# Tuning a minibinder against a TITAN-like protein

The target is a TITAN-like protein from the plant order Lamiales, possibly just one domain of it.

Target sequence: MADQFQKKRPNPNNNKNAKKKNSEQHEFEFCQVCKLNHNKGRRHIYFPSHKNSLSSLLMRFQSKLSDVKFFVKTPIILRPEHADRSCLWCIFCDCDILELDSTFACGNAIRHLASEEHWKRVKGFMWKHGGEKDRVDSFRISEADFAKVNFELRS

The site combines a helical stretch of the target (K64, D67, V68, F70 and F71) with loop residues, among them T74, I76, R79, the run from E81 to W89, and D96. The binder is a helical miniprotein of 78 residues.

Starting binder: RRLSRAERRRREAEEALERFRRLKREYAAQGGAGSAELDEAEAEIERRLEEDIDDEDSLPLVFLIVQYWIARLEQRLQ

In silico complex, binder last:
């Protein structure tokens, strides 16, 4: 039970020994990548199951990003009857991106994925879960691509 | 009979794909250039529909992409 399930755990007899995190016991915490509770602290991110879950999750996000990038290059007016169907969940920011007030298909999604806040959240997510930091730009829209969309909208 | 939101979105995307296929065949029959581009587009749409059959937010994206290709084919078939 205690090894793979939720378990209330008092701090192991530690006076303010948070810096002594080398003990083998950690508080149980939820991993949003694996959808599991564990008590392995940072070692968890090196487990093969975590690495596989992370890879799958990032690959699915790249598919969505690719779909959105299609509309960066191909601005299409979003028809009102399609607007309420458009919702993108960003796992890095843990938010839904709606297009109810958008003029163009994926307009709000593009703006979000190009934002500084999203960029910071991707960086934090990759560090937290053991992702490759060199891949952070692979999960965002570059400022140059975003400027191209805005420029064409104003023309 | 009412369909769920996910069932309605899936039906719409599948119907759009079928319309795209019909227009693609008509374009090819007229000697249309760019068949490799259209074949790649069709294959990608099919792959995305199989991956995302239960993913509600992905189906509307695929639908909009298909509508783009339909519009391009309709313009070329004038």
């Amino acid at each position: 039970m205690a090894d793979q399930f939720q378990k209330k755990r008092p701090n192991p007899n530690n006076n303010k020994n948070a810096k002594k995190k080398n003990s083998e016991q950690h508080e149980f915490e939820f991993c949003q990548v694996c959808k599991l509770n564990h008590n392995k602290g940072r070692r968890h991110i090196y487990f093969p199951s975590h690495k596989n879950s992370l890879s799958s999750l990032l690959m699915r996000f790249q598919s969505k990003l690719s779909d959105v990038k299609f509309f960066v290059k191909t601005p299409i007016i979003l028809r009102p009857e399609h607007a309420d169907r458009s919702c993108l969940w960003c796992i890095f920011c843990d938010c839904d991106i709606l297009e109810l007030d958008s003029t163009f298909a994926c307009g709000n999604a593009i703006r979000h994925l190009a934002s500084e806040e999203h960029w910071k959240r991707v960086k934090g997510f990759m560090w937290k879960h053991g992702g490759e930091k060199d891949r952070v730009d692979s999960f965002r829209i570059s400022e140059a691509d975003f400027a191209k969309v805005n420029f064409e909208l104003r023309s | 009979r009412r369909l769920s939101r996910a069932e309605r979105r899936r039906r719409e995307a599948e119907e759009a794909l079928e319309r795209f296929r019909r227009l693609k065949r008509e374009y090819a029959a007229q000697g249309g250039a760019g068949s490799a581009e259209l074949d790649e587009a069709e294959a990608e749409i099919e792959r995305r529909l199989e991956e995302d059959i239960d993913d509600e937010d992905s189906l509307p994206l695929v639908f909009l992409i298909v509508q783009y290709w339909i519009a391009r084919l309709e313009q070329r078939l004038q």

Each round makes one or two swaps in the current lead, the best binder so far, and is compared with it. Structures and binding effects alike are predictions from modelled interfaces, not measurements.

## Round 1: L61K

L61, in the binder's third helix, packs against the target's D67. With lysine there, predicted binding is essentially unchanged. K61 keeps that contact, reaches the target's V68 and C106, and hydrogen bonds to the backbone of C87. Its long hydrocarbon stem probably stands in for leucine. The starting design remains the lead.

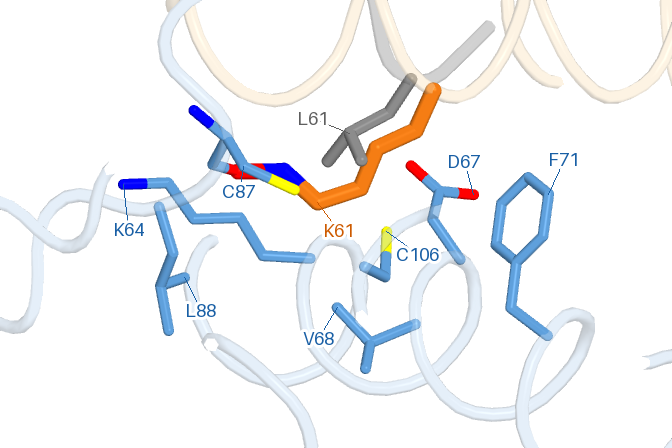
L61K near the target's D67, V68, C87 and C106, with the old side chain gray, the new one orange and target residues blue. In every panel, a dashed line is a polar contact in that particular model; the description keeps to bonds found in a majority of the models.

## Round 2: D57Y and W69M

Both sit in helix 3, where D57 forms a salt bridge with the target's K64 and W69 only grazes its F70. Predicted binding is reduced, and the pair is dropped. The model finds no reliable placement for the binder. Losing the charge opposite K64 may matter, but either swap could be responsible.

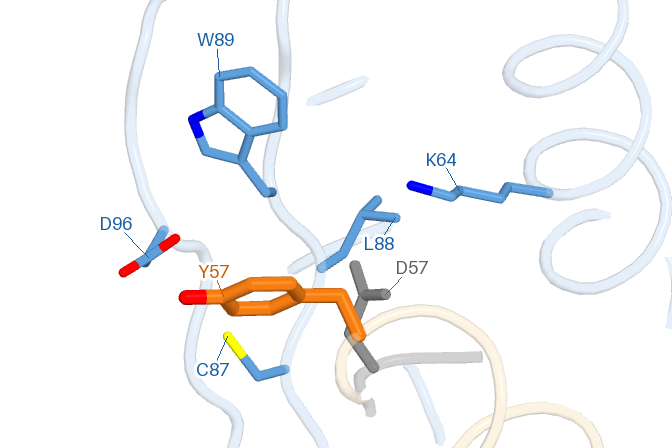
D57Y with the target's K64, C87, L88 and W89.

## Round 3: F63H and L64I

In helix 3, F63 rests on the target's H82 and L64 on its F71. Together the swaps leave predicted binding about where it was, so neither is kept. I64 still meets F71, as suits a similar hydrophobic side chain. H63 makes no lasting contact, suggesting that phenylalanine contributed little here.

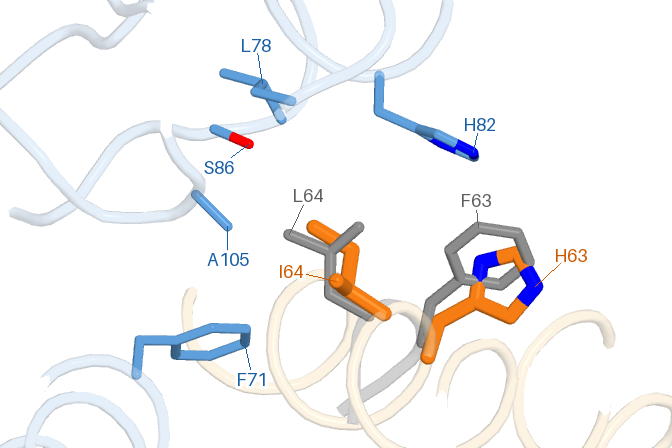
F63H and L64I near the target's F71 and H82.

## Round 4: R48Q and F63W

R48, in helix 2, pairs with the target's negatively charged D67, while F63 lies against its H82. Predicted binding is effectively unchanged, and the lead stays. Q48 replaces the salt bridge with a hydrogen bond, and W63 still packs on H82. A neutral partner seems adequate for D67, and the larger ring brings no evident gain.

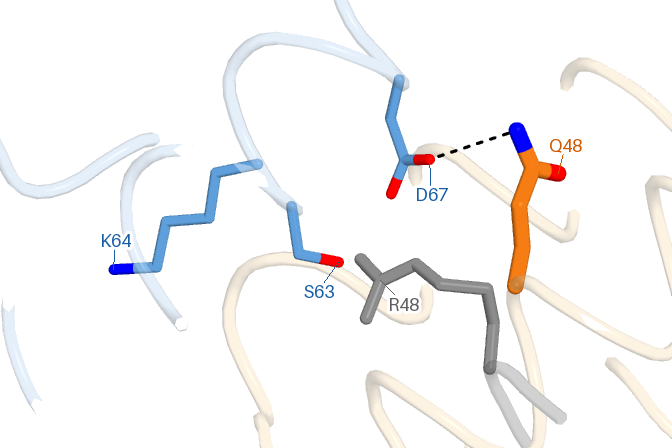
R48Q beside the target's S63, K64 and D67.

## Round 5: F63R and A71I

F63 touches the target's H82, and A71, farther along helix 3, has no consistent partner. Predicted binding is greatly improved, and both swaps enter the current lead.

R63 keeps the H82 contact and adds a hydrogen bond to the target's E81 backbone. I71 reaches the target's I76 and R79. In helix 1, the binder's R8 and R9 now form salt bridges with the target's D84, while E12 loses its bridge to R85 and sits near D84. Arginine plausibly suits this acidic loop and isoleucine fills unused space, though their shares cannot be separated.

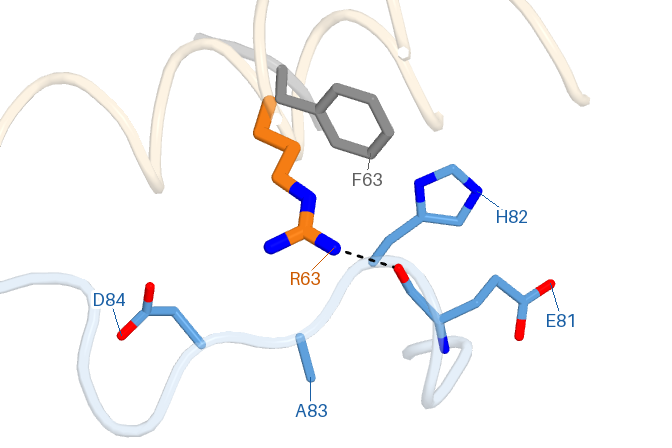
F63R with the target's E81, H82, A83 and D84.

## Round 6: I71R and E74L

Near the end of helix 3, I71 packs against the target's I76 and R79, and E74 forms a salt bridge with R79. These swaps are expected to hurt badly and are discarded. R71 puts a positive charge beside R79, while L74 loses touch with the target. Trading attraction for repulsion is the likely cost.

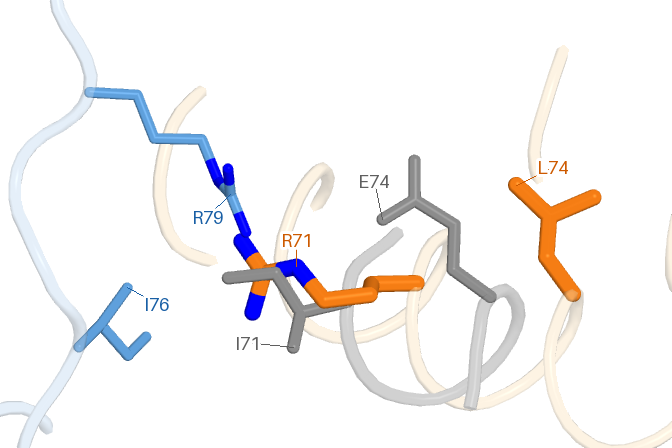
I71R and E74L beside the target's I76 and R79.

## Round 7: R9D and R48K

The binder's R9 forms a salt bridge with the target's D84, and R48 does the same with its D67. Predicted binding is sharply reduced, so the lead holds. K48 preserves its bridge, but D9 has no stable contact, and the binder's R8 also lets go of D84. Suspicion falls mainly on placing an acid near another acid.

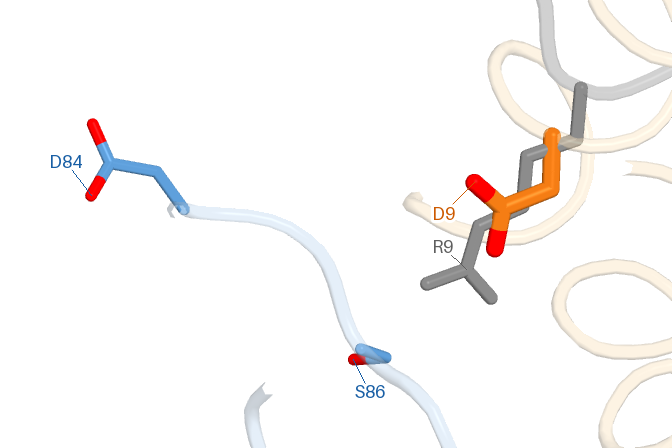
R9D near the target's D84 and S86.

## Round 8: R8H and I65E

R8 in helix 1 bridges to the target's D84, and I65 in helix 3 packs against its D67 and F71. The result is a large reduction in predicted binding, and both are set aside. No dependable pose emerges. Chemically, histidine is a poor substitute for a full positive charge, and glutamate is an awkward neighbor for D67 and an aromatic ring.

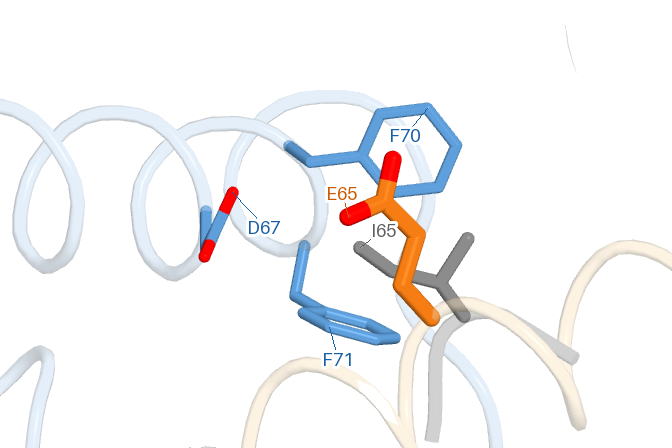
I65E with the target's D67, F70 and F71.

## Round 9: R63Y

The binder's R63 lies against the target's H82 and hydrogen bonds to its E81 backbone. Tyrosine is expected to hurt considerably, so arginine stays. Y63 packs on H82 and R85 and hydrogen bonds to R85, but the binder shifts, and its R8 and R9 lose their bridges to the target's D84. Arginine at 63 apparently helps hold the wider arrangement together.

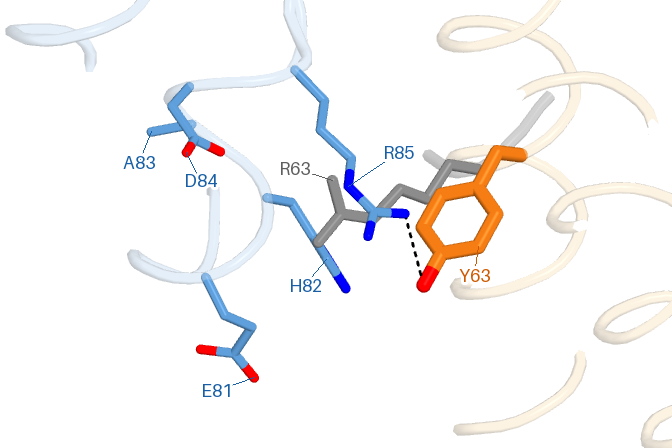
R63Y beside the target's loop from E81 to R85.

## Round 10: P60A and I65F

In helix 3, P60 contacts the target's D84 and C87, while I65 contacts its D67 and F71. Predicted binding is improved, and both swaps are carried forward.

A60 stays against C87, and F65 packs on the target's F70. The binder's D57 also regains a salt bridge to the target's K64, and R5 hydrogen bonds to its S86. Alanine generally favors a helix more than proline does, and aromatic rings pack well together, so either swap could contribute.

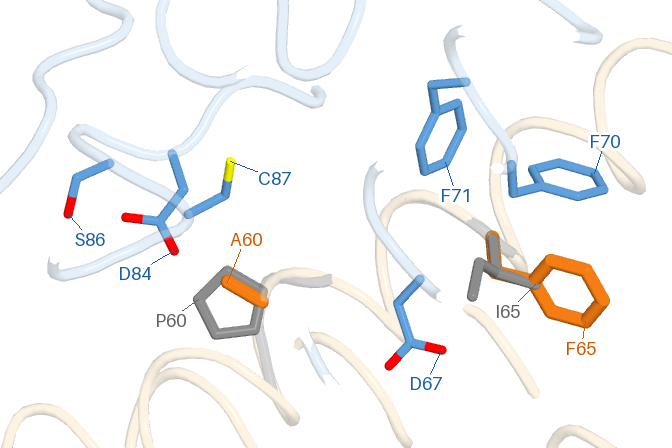
P60A and I65F with the target's D67, F70, F71, D84 and C87.

## Round 11: R9Y and Q67H

R9 forms a salt bridge with the target's D84 and hydrogen bonds to the side chain and backbone of its S86. Q67, in helix 3, packs against and hydrogen bonds to the target's H82. Predicted binding is much reduced, and the pair is rejected. H67 preserves glutamine's contacts, whereas Y9 manages only a hydrogen bond to the target's R85 backbone. That points to the missing arginine.

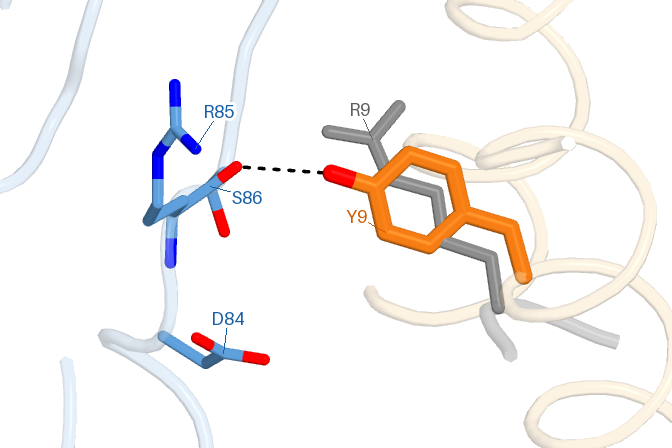
R9Y next to the target's D84, R85 and S86.

## Round 12: R9Q

This time R9, with its links to the target's D84 and S86, is swapped alone. The change is expected to hurt and is not kept. Q9 finds no regular partner, and the binder's R8 and R63 lose their bonds to the target's D84 and E81 respectively. Polarity seems insufficient here without arginine's charge and reach.

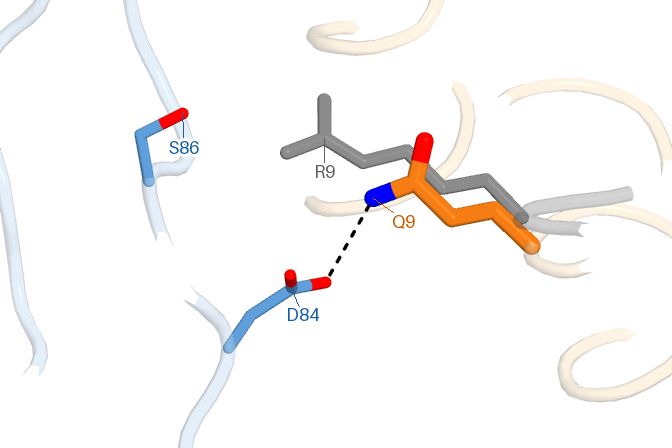
R9Q with the target's D84 and S86.

## Round 13: L64Q and I71M

The binder's L64 packs against the target's F71, while I71 only brushes the target's I76 and I77 in this lead. Predicted binding is heavily reduced, and neither swap survives. The complex cannot be modelled with confidence. A polar amide against F71 is a plausible cause, since isoleucine was tolerated at 64, but methionine's part is unknown.

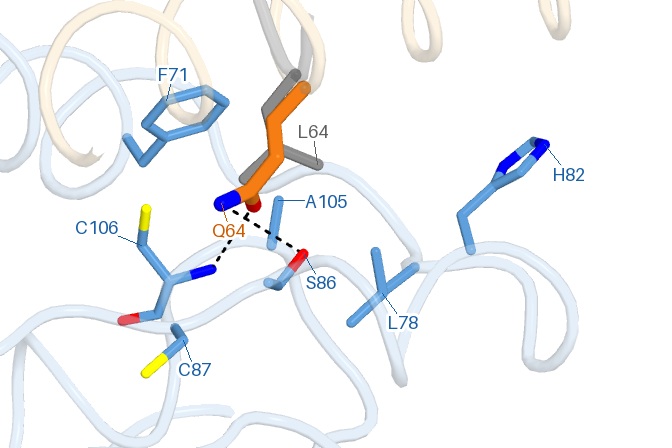
L64Q among the target's F71, L78, H82 and A105.

## Round 14: Y68F

Y68 in helix 3 nestles against the target's F70, T74 and I76. Removing its hydroxyl leaves predicted binding practically unchanged, and the lead keeps tyrosine. F68 touches the same residues, so the ring appears to do the work.

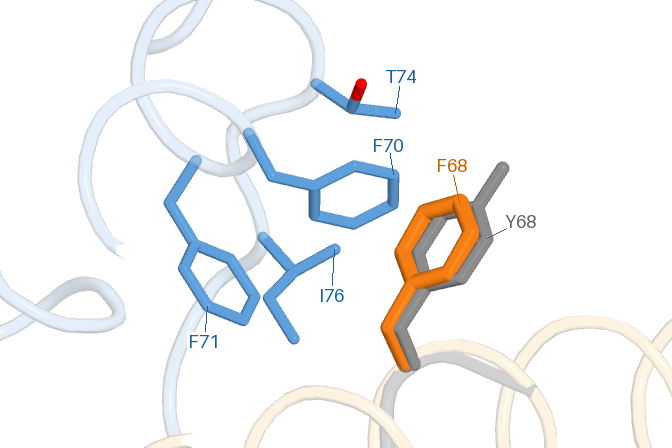
Y68F against the target's F70, T74 and I76.

## Round 15: E12K

E12 in helix 1 sits near the target's D84, negative beside negative. Reversing its charge is expected to help, and K12 joins the current lead. The lysine itself hardly touches D84, so relief of repulsion is the likelier explanation. The binder's R9 and A60 now pack against D84, although R8 gives up its salt bridge.

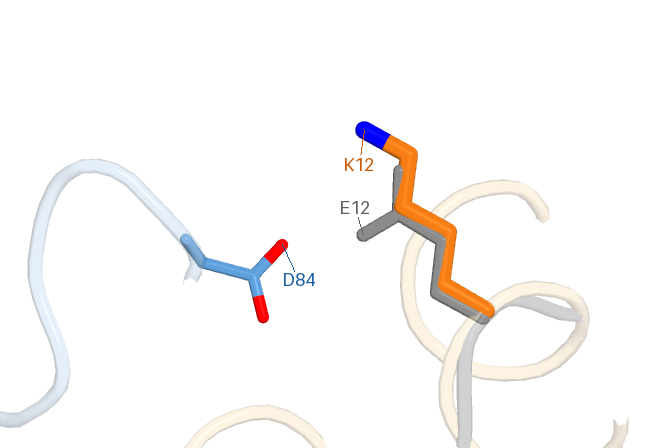
E12K near the target's D84.

## Round 16: R63N and Y68Q

The binder's R63 now bonds to the backbone of the target's E81 and H82, packs against H82 and A83, and bridges to D84. Y68 rests on the target's F70, T74 and I76. Predicted binding is reduced, so the lead stands. N63 retains just the H82 backbone bond, while Q68 touches the target's F70, F71 and I76. Losing either the charge or the ring could account for the decline.

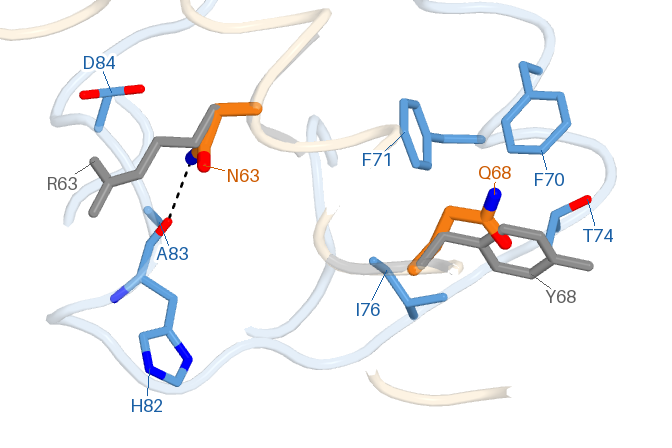
R63N and Y68Q with the target's F70, F71, I76, H82 and D84.

## Round 17: A60G and L61V

A60 packs against the target's D84 and C87, and its neighbor L61 against K64, D67, V68 and C87. Shrinking both is expected to hurt severely, and the swaps are dropped. G60 loses contact and V61 reaches only D67. They probably leave a gap, and both residues favor helices less than those they replace.

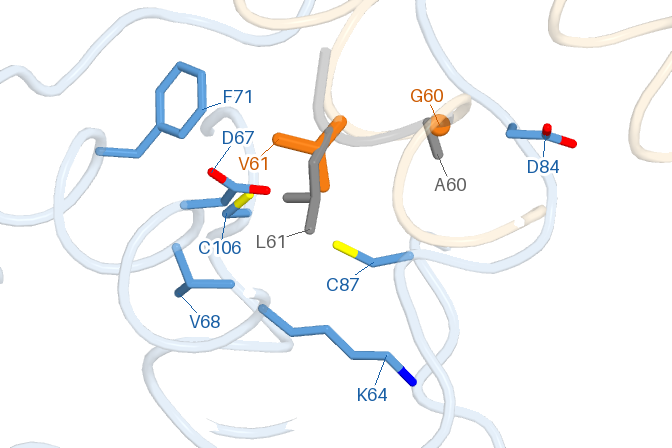
A60G and L61V near the target's K64, D67, V68, D84 and C87.

## Round 18: D55G and F65M

D55, in the loop before helix 3, forms a salt bridge with the target's K64, and F65 packs against its F70. The pair reduces predicted binding and is not adopted. G55 makes no persistent contact, while M65 spreads across the target's D67, F70 and F71. That broader contact apparently cannot offset the lost charge, the lost ring, or both.

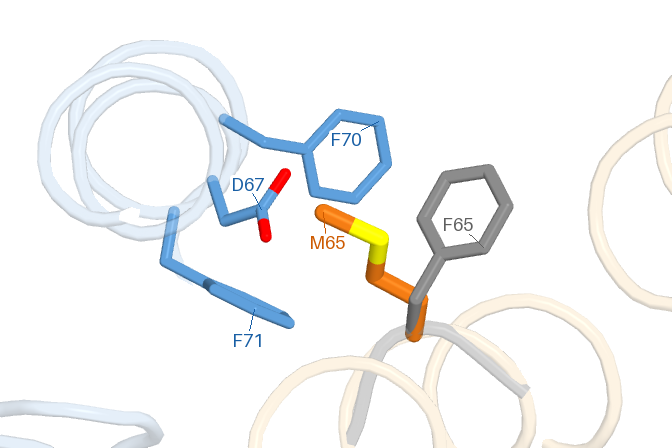
F65M with the target's D67, F70 and F71.

## Round 19: D55Q and F65W

Again the swaps replace the binder's partners for the target's K64 and F70. Predicted binding is reduced, leaving the lead as it was. W65 still meets F70, but Q55 has no steady partner, and a new salt bridge from the binder's D54 to the target's R60 brings no rescue. The lost D55 bridge is common to this round and the previous one, though never tested alone.

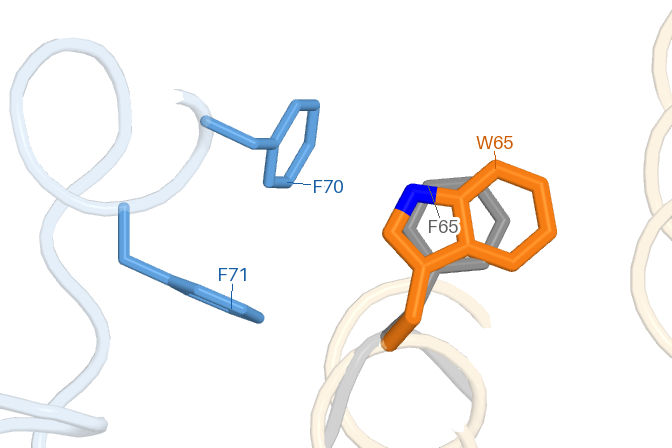
F65W beside the target's F70 and F71.

## The resulting design

The best design is the lead from round 15, carrying E12K, P60A, F63R, I65F and A71I. Its predicted binding is greatly improved over the start, and its interface is modelled with confidence.

Final binder: RRLSRAERRRRKAEEALERFRRLKREYAAQGGAGSAELDEAEAEIERRLEEDIDDEDSLALVRLFVQYWIIRLEQRLQ

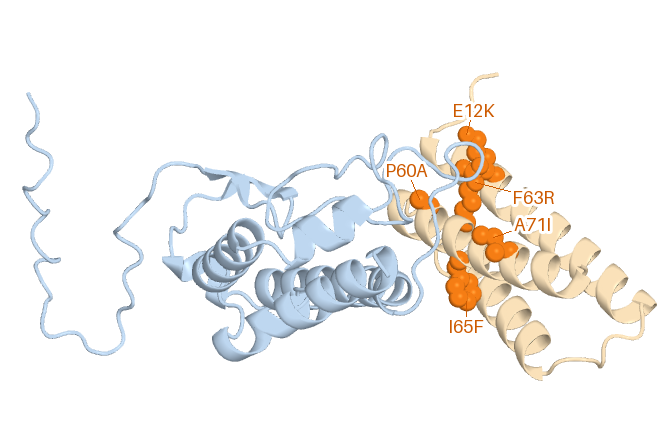
The final complex, with the target pale blue, the binder pale orange and side chains that differ from the start as orange spheres.

## What this target wants

The predictions favor positive charge facing the target's E81 to S86 loop. Arginines at binder positions 9 and 63 have the clearest support, each pairing with D84 and bonding to nearby backbone. At position 12, lysine is preferred to glutamate.

Along helix 3, they favor hydrophobic packing: alanine at 60 against the target's C87, a long side chain at 61, leucine or isoleucine at 64 against its F71, phenylalanine at 65 against its F70, an aromatic ring at 68, and isoleucine at 71 near its I76. The target's positive residues appear to want acids, with the binder's D55 and D57 facing K64 and E74 facing R79. Much of this rests on paired swaps, so individual preferences are less certain.

The modelled results argue against acids near the target's D84, positive charge beside its R79, polar side chains against its F71, and shrinking binder positions 60 and 61 together.